# Fitting a nanobody to the strands and loops of a DNA-binding protein

A surface that mixes long, positively charged side chains with exposed hydrophobic groups poses an awkward chemical problem. A binder has to cover the hydrophobic parts without stranding a charge or a backbone hydrogen-bonding group away from water. The target here, a DNA-binding protein from Enterobacterales, presented such a surface to a 119-residue nanobody. All structures were computed models, and all binding outcomes were predictions drawn from them rather than measurements.

Target sequence: MANYGLFVKGKMLGARQRPKVNGQGYYNEIGVGLEIPDGFGGTKSDQVIIRVSQSLVNAGLMNQANSFVGKLVQIPVYVRAWSMEGRDGVTYNLSNDAAITEIKG

Starting nanobody: QVKLQESGGGLVQPGGSLRLSCASSVPISRLSAMGWYRQAPGKQRELVAGIFDGGPTYYADSVKGRFTISRDDAKNTVFLQMNSLTTEDTAVYYCNAVLQINFGLPHYWGQGTQVTVSS

A model of the two together, with the target as the first chain:
Amino acid sequence: MANYGLFVKGKMLGARQRPKVNGQGYYNEIGVGLEIPDGFGGTKSDQVIIRVSQSLVNAGLMNQANSFVGKLVQIPVYVRAWSMEGRDGVTYNLSNDAAITEIKG
Amino acid sequence: QVKLQESGGGLVQPGGSLRLSCASSVPISRLSAMGWYRQAPGKQRELVAGIFDGGPTYYADSVKGRFTISRDDAKNTVFLQMNSLTTEDTAVYYCNAVLQINFGLPHYWGQGTQVTVSS
Repeated sequence: MANYGLFVKGKMLGARQRPKVNGQGYYNEIGVGLEIPDGFGGTKSDQVIIRVSQSLVNAGLMNQANSFVGKLVQIPVYVRAWSMEGRDGVTYNLSNDAAITEIKG
Repeated sequence: QVKLQESGGGLVQPGGSLRLSCASSVPISRLSAMGWYRQAPGKQRELVAGIFDGGPTYYADSVKGRFTISRDDAKNTVFLQMNSLTTEDTAVYYCNAVLQINFGLPHYWGQGTQVTVSS
């Protein structure tokens, strides 16, 4: 298990495949639910979509994610960025040596 | 180092179609953005279509509805389908790709392919 890096911690929402509109096949994704401070002593919901490589899909990562739905998890990620003509964005990607870790209270 | 090879340009009549291809020397799954720019004589280069990591796309207003960017990861190729061409689409079209590295977002460019729309 990696001791260093970036992690997304939150509630596992599960795995999905999203059809590529301008290409072939699917994006393999897992979702993690977040609760972030609203500035008034409460929280608001948000989510992070994490891309899953085909090698991790082949290793059963999507099934593992679905087995954790509703649980608090910690997921190692790396970030990819782009910028083109004043447009920019990032994606979160599941680290290649990663496992999804349930966090128990 | 990313090398991009464009093809598919040529001479076409108004109302016609062309499909441009951009083959990449690296898997396009490792590129965080790819796009098509064009430059007509005496004009600034402009981004006409982009396809970005995670699937979002961009089209310039002048080509929206007529041009479609797409990708084939198995062929390491990005395409620009150009329909309903007008003489105002005449330009050199350049493929551009972004590779994220530790300390930057370098852009790589193809050599360009000429598209000429003339009756």

Residues are numbered sequentially along each chain, without an antibody numbering scheme. In the starting model, the binder's CDR1 and CDR3 loops lay against the target strand carrying R80, A81, W82, S83 and M84, while CDR2 reached W82, M84, R18 and R87. Binder framework residues 69 to 73 met the target loop containing K20 and N22. Each trial was compared with the baseline, the best design up to that point.

## CDR1 and CDR2 around the target's W82

Trial 1 made I51Y/F52P in CDR2, and the predicted consequence was stronger binding. Binder I51 had only grazed the target's N22, whereas tyrosine rested against target V21 and hydrogen-bonded to its backbone. Proline at binder position 52 kept the phenylalanine's contact with target W82 but gave up M84. Elsewhere, binder G54 and R71 gained hydrogen bonds to target Y27, and binder L47 gained one to target E85, while binder A33 lost target W82 and binder D53 lost target T91. Tyrosine's reach and proline's rigidity may both have helped, but their effects could not be separated. The pair entered the baseline.

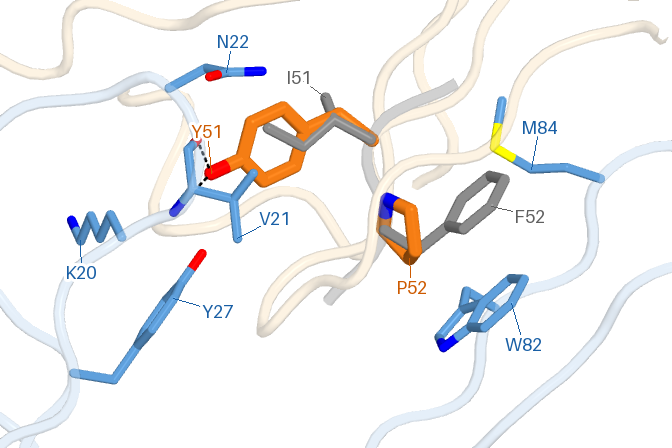
I51Y/F52P near target V21, N22, W82 and M84, with old side chains in gray, new ones in orange and target residues in blue. Only one of the repeated predictions is pictured each time, with dashes for its possible hydrogen bonds; the text counts only contacts that most of the models share.

In trial 2, the S32Q/Y58E variant seemed, by prediction, to bind far less strongly than the baseline, and it could not be placed reliably on the target. Binder S32 in CDR1 had touched target W82 and hydrogen-bonded to the A81 backbone, and binder Y58 in CDR2 had leaned on target R87. Glutamine may have been too long for the serine's place, or glutamate a poor substitute for a ring despite the nearby arginine. Neither replacement was kept.

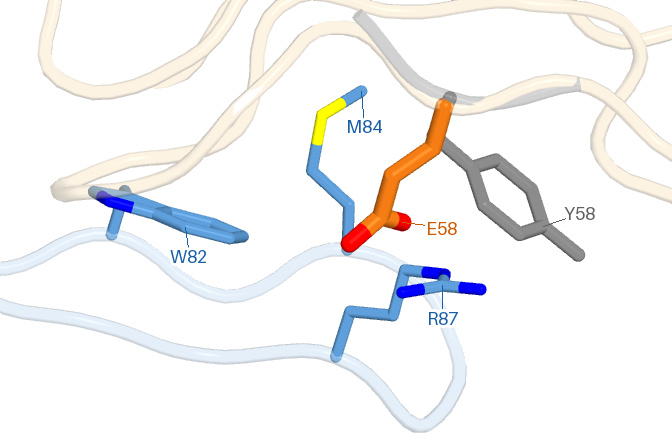
Y58E beside target W82, M84 and R87, with the variant laid onto the earlier design's pose.

For R30E/Y58F, in trial 3, the predicted binding outlook was positive. In CDR1, binder R30 had by then only a marginal contact with target R80, and glutamate formed a backbone hydrogen bond to it. That bond did not involve the new side chain, although removing a positive charge near an arginine was plausibly helpful. Binder F58 kept target R87 and added W82 and M84, suggesting that a ring without a hydroxyl suited this hydrophobic patch. Binder A33 also regained target W82, though a few contacts lapsed elsewhere. Both replacements were carried forward, with the credit undivided.

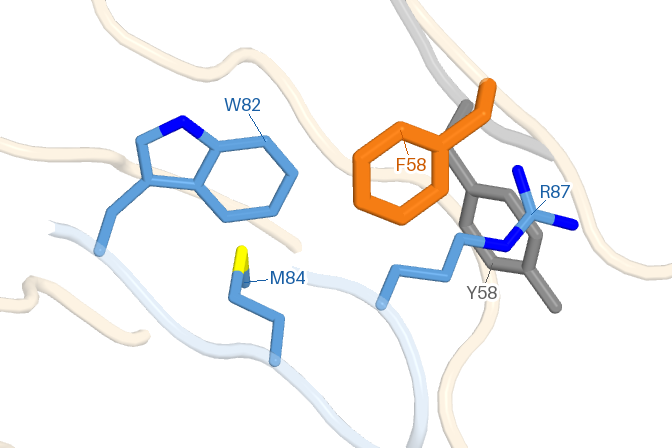
Y58F with target W82, M84 and R87.

In trial 4, F58Q/H107Y was expected to lower affinity for the target. Binder Q58 still reached target W82 and R87 but lost M84. In CDR3, tyrosine at position 107 made the same hydrogen bond to the target's S83 backbone as histidine had. Binder A33 lost target W82, and binder L105 lost target A81. Poorer hydrophobic coverage at position 58 was a reasonable explanation, though the tyrosine could have contributed. The baseline stood.

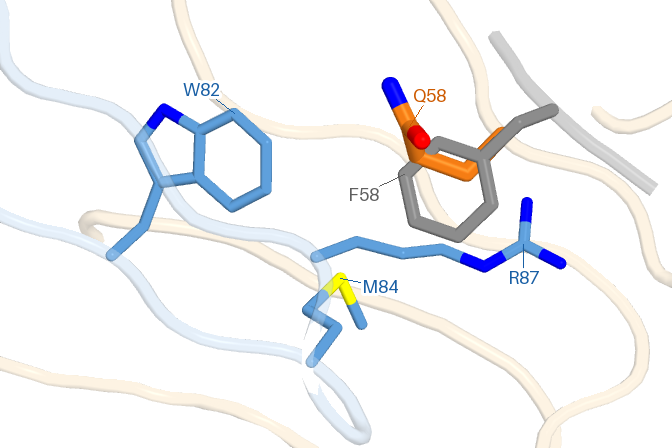
F58Q with target W82, M84 and R87.

Under S32D/Y59A, in trial 5, predicted binding improved. Binder position 32 exchanged its contacts with target A81 and W82 for a salt bridge and close packing with R80, a natural partner for a short acidic side chain. Binder D53 lost its own bridge to that arginine, so R80 effectively changed partners. Binder Y59 in CDR2 had only brushed target N22 and R87, and alanine still brushed R87. Binder V98 gained contact with target W82, binder L47 with target M84, and binder Q100 formed a backbone hydrogen bond to target R80. The aspartate offered the clearer rationale, but it was not tested alone. Both replacements joined the baseline.

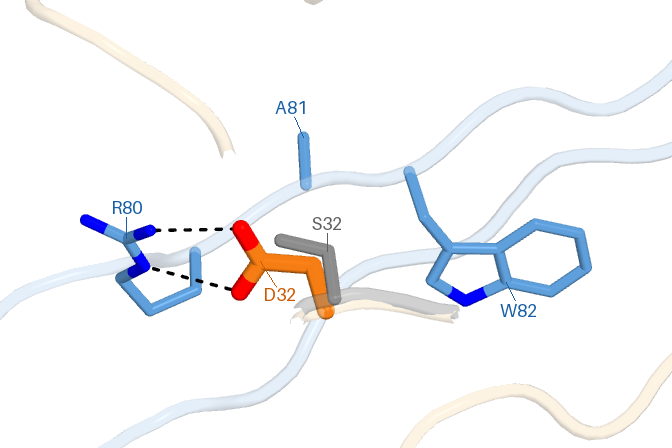
S32D with target R80, A81 and W82.

## CDR3 along the target strand

Trial 6 introduced L99I/Q100I, with much weaker binding as the predicted consequence and no dependable model of the complex. Binder L99 had scarcely met target R80. Binder Q100, however, had lain against that arginine, bonded to it through its own backbone, and hydrogen-bonded to the target's A81 backbone. Isoleucine has no polar side-chain group to offer A81, and adjacent beta-branched residues may also have reshaped the loop. The pair was dropped.

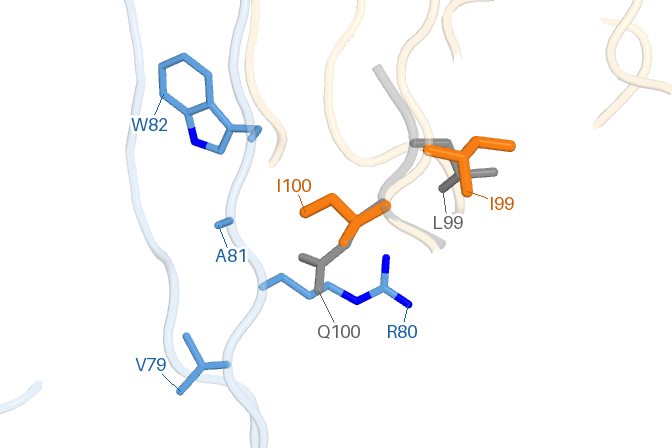
L99I/Q100I near target V79, R80, A81 and W82.

The V98E/N102G variant of trial 7 appeared in the modelling to bind less strongly than the baseline. Glutamate preserved binder V98's contact with target W82, and also touched S83 and hydrogen-bonded to its backbone. Binder position 102 had no persistent target contact before or after. Meanwhile, binder A33, Y37 and H107 all lost contact with target M84. Uncovering the methionine may have outweighed the new bond, or glycine may have loosened CDR3. The baseline was retained.

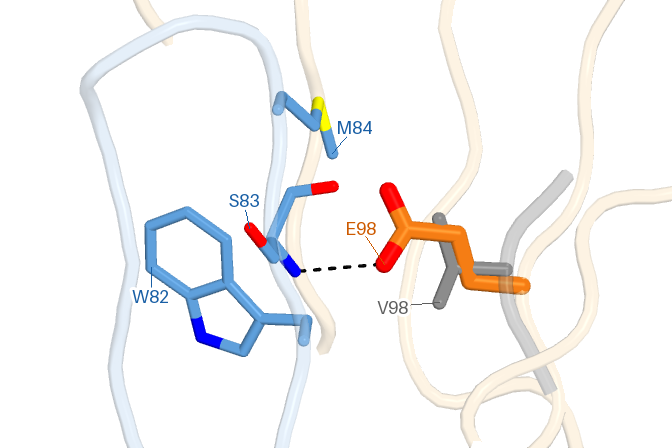
V98E with target W82, S83 and M84.

Trial 8 combined T57P/V98E, and the predicted outlook for binding was about neutral. Binder E98 made the same contacts as in the previous trial. In CDR2, binder T57 had been at the fringe of target V21 and N22, and proline settled against V21. Binder P52 gained target M84, but binder Y37 lost it, binder A33 lost target W82, and binder G54 lost its bond to target Y27. Because the partner replacement differed between these trials, the glutamate's own effect remained uncertain, but its added hydrogen bond brought no net gain in either. Neither replacement was adopted.

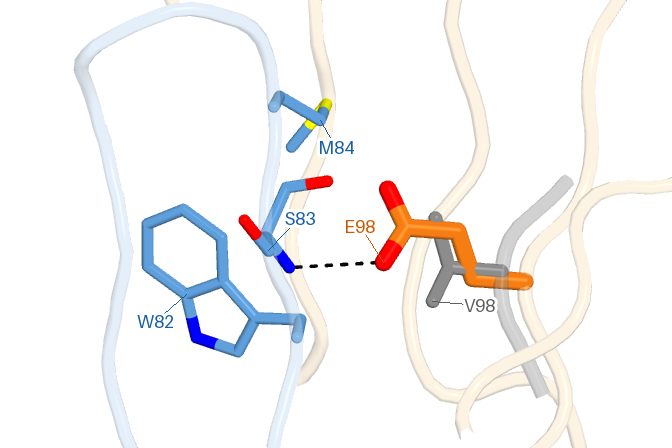
V98E beside target W82, S83 and M84.

In trial 9, P106Y/H107K was expected to leave affinity roughly intact. Binder position 106 made no lasting contact as proline or tyrosine. Binder K107 kept the hydrogen bond to the target's S83 backbone but lost histidine's contact with M84, and binder L47 lost its bond to target E85. Histidine, tyrosine and lysine had now all bonded to S83, suggesting some latitude among polar side chains at position 107. The baseline did not change.

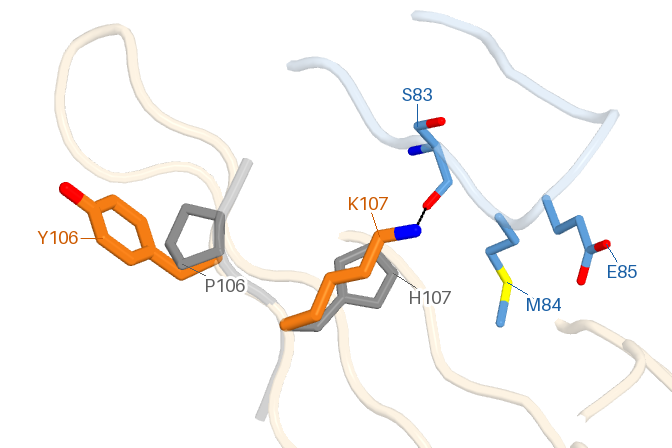
P106Y/H107K near target S83, M84 and E85.

## CDR2 and its neighbors across the site

With P52F/F58W, in trial 10, predicted binding was severely impaired, and no convincing bound arrangement emerged. Binder P52 and F58 had both rested on target W82, with F58 also covering M84 and R87. Enlarging both may have crowded the patch. Phenylalanine had occupied position 52 in the starting design, so any difficulty with it presumably depended on the changed surroundings. The variant was set aside.

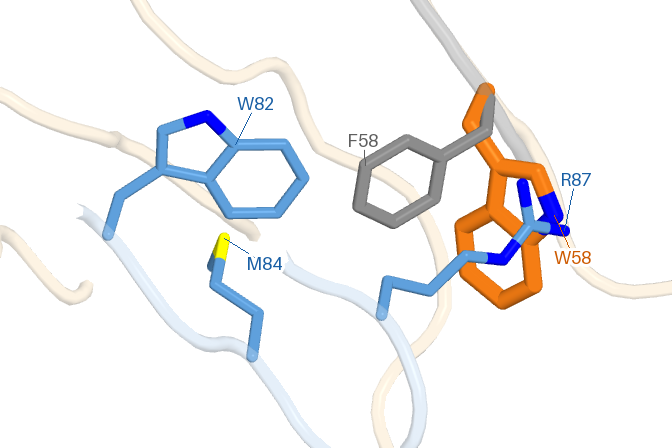
F58W beside target W82, M84 and R87, with the variant laid onto the earlier design's pose.

Trial 11 tested P52Y/A59D, for which the computed consequence was much weaker binding, again without a trustworthy pose. Tyrosine replaced the compact binder proline against target W82, and aspartate replaced an alanine at the edge of target R87. Together with the previous trial, this suggested that CDR2 had come to depend on proline's size or backbone constraint, although both trials carried a second replacement. Neither change was kept.

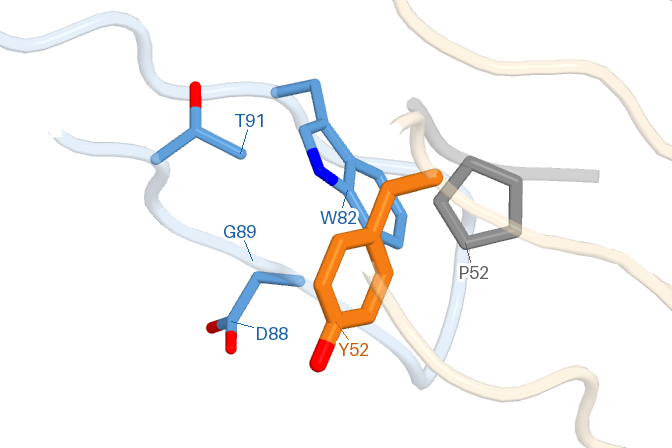
P52Y with target W82, D88, G89 and T91.

In trial 12, the D53N/V98I variant seemed to bind the modelled target less strongly than the baseline. Binder D53 had by this stage formed a salt bridge with target R51, and neutral asparagine made only a backbone hydrogen bond to it. Binder I98 touched target S83 as well as W82, but binder A33 and H107 lost target M84. The missing charge pair was a plausible cause, as was disturbed packing around the methionine. The baseline stayed in place.

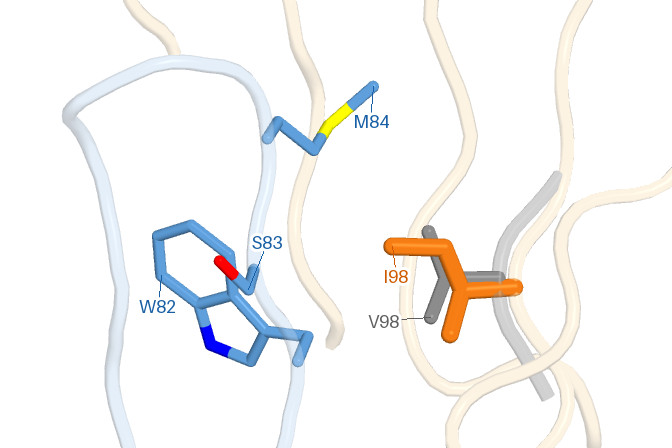
V98I with target W82, S83 and M84.

For G50V/G54L, in trial 13, the predicted outlook was strongly negative, and the binder's position became uncertain. Binder G50 had been just within reach of target M84, while binder G54 had made backbone hydrogen bonds to target R18 and Y27. Glycine permits close approach and backbone angles that other residues resist, so either added side chain could have disrupted CDR2. Both glycines were retained.

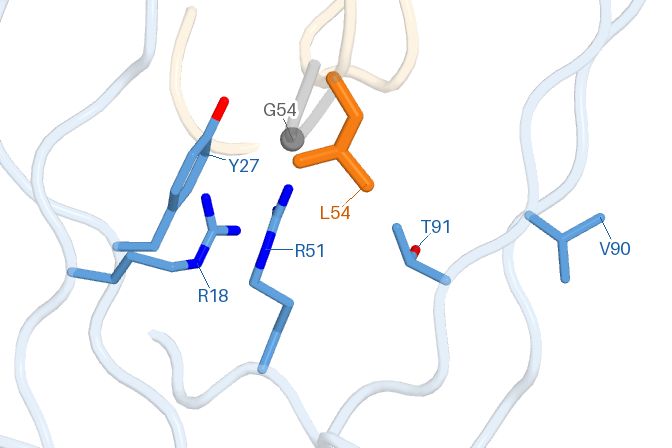
G54L among target R18, Y27, R51, V90 and T91.

In trial 14, G55V/T57I was expected to lower affinity sharply, and it yielded no reliable complex. Binder G55 had only skimmed target Y27, and binder T57 had skimmed target V21 and N22. These faint contacts did not explain so large a loss. Valine might have strained the CDR2 turn, but that remained conjecture, and the pair was discarded.

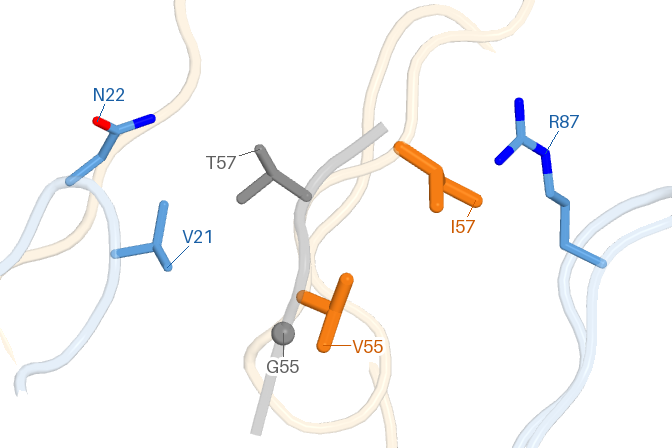
G55V/T57I near target V21, N22 and R87, with the variant laid onto the earlier design's pose.

Under G35L/Y51K, in trial 15, computed binding was heavily impaired, with no credible pose. Binder G35 in CDR1 had lain close to target M84, perhaps leaving too little room for leucine. Lysine at binder position 51 removed the ring that had rested on target V21 and bonded to its backbone, and it introduced a positive charge near target K20. Either could have been responsible, and neither was carried forward.

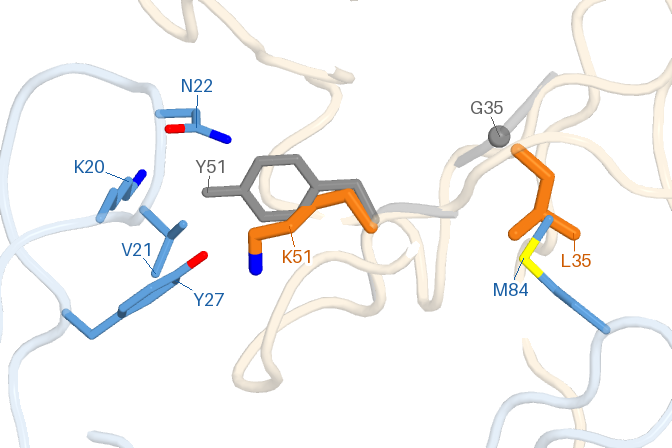
G35L/Y51K near target K20, V21, N22 and M84, with the variant laid onto the earlier design's pose.

Trial 16 made D32W/D53T, and the predicted consequence was a large loss of binding, with the complex left unresolved. Binder D32 had formed a salt bridge with target R80, and binder D53 with target R51. The variant removed both charges and put a bulky ring in place of a short side chain. The result fitted a need for acidic partners at these arginines, though crowding could also have contributed. The aspartates stayed.

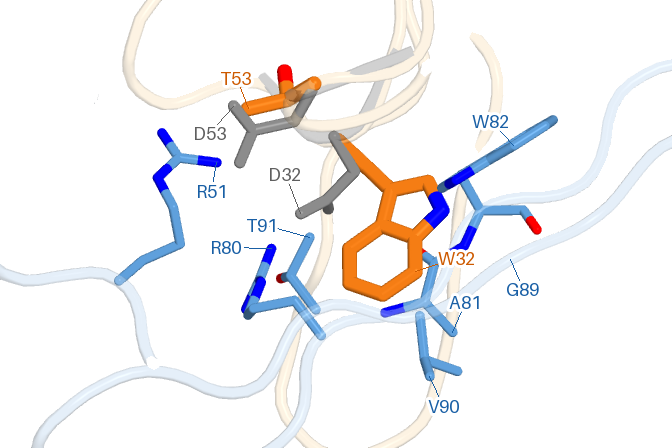
D32W/D53T near target R51, R80 and W82, with the variant laid onto the earlier design's pose.

The T57S/L99A variant of trial 17 appeared, in the prediction, to bind less strongly than the baseline. Serine turned binder T57's faint contact into a hydrogen bond with target N22, and binder Y51 also gained contact with N22. Binder A99, like the leucine, hardly reached target R80. However, binder G54 lost its bond to target Y27, and binder F58 and H107 lost target M84. A gain at the edge may have come at the expense of central packing. The variant was not adopted.

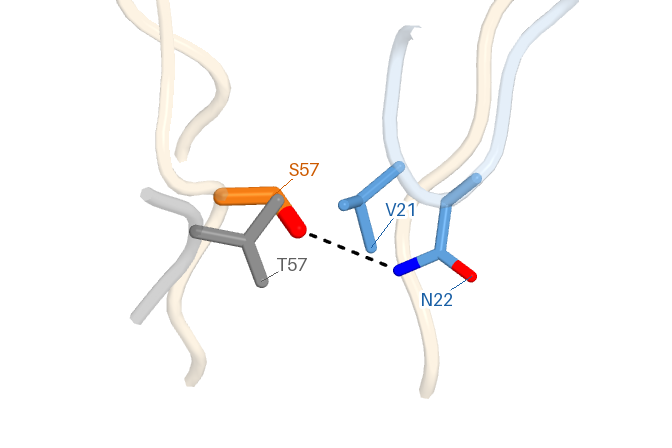
T57S with target V21 and N22.

## The assembled interface

The best design overall was the one from trial 5, carrying R30E/S32D/I51Y/F52P/Y58F/Y59A. It was predicted to bind far better than the starting nanobody, and its interface was modelled with confidence.

Final nanobody: QVKLQESGGGLVQPGGSLRLSCASSVPISELDAMGWYRQAPGKQRELVAGYPDGGPTFAADSVKGRFTISRDDAKNTVFLQMNSLTTEDTAVYYCNAVLQINFGLPHYWGQGTQVTVSS

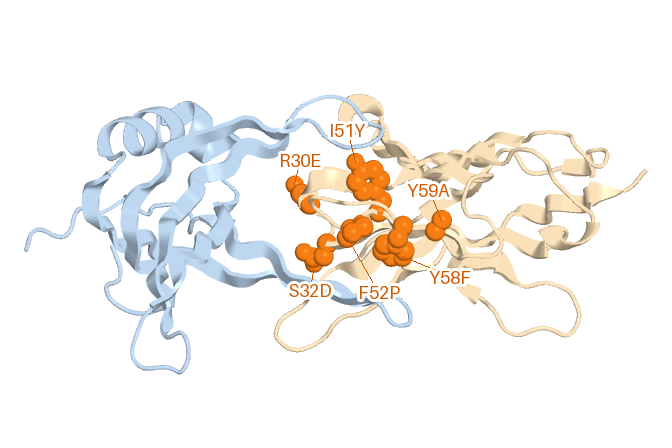
The whole final complex, with the target in pale blue, the binder in pale orange and side chains that differ from the start as orange spheres.

## What the target asks of a binder

The predictions favored a close hydrophobic cover over target W82 and M84. Binder A33 and F58 touched both, P52, V98 and L105 met the tryptophan, and Y37, L47 and H107 met the methionine. The preferred combination had phenylalanine at position 58 and proline at 52. Every weaker variant that kept a reliable pose lost some contact with M84, although neutral variants showed that such a loss could be tolerated.

Around that center, the models favored short acidic side chains at binder positions 32 and 53, facing target R80 and R51. Target backbone groups were served by binder Y51 at V21, Q100 at A81, and a polar side chain at position 107 at S83. The framework also took part throughout, with binder residues 69 to 71 against target N22 and binder D73 paired with target K20.

The predictions argued against variants that neutralized the aspartates, removed Y51 or Q100, enlarged P52, or added bulk at binder glycines 35, 50, 54 and 55. They also gave no reason to trade central packing for an extra hydrogen bond. Since every trial changed two residues, these preferences were better supported as combinations than as rules for single positions.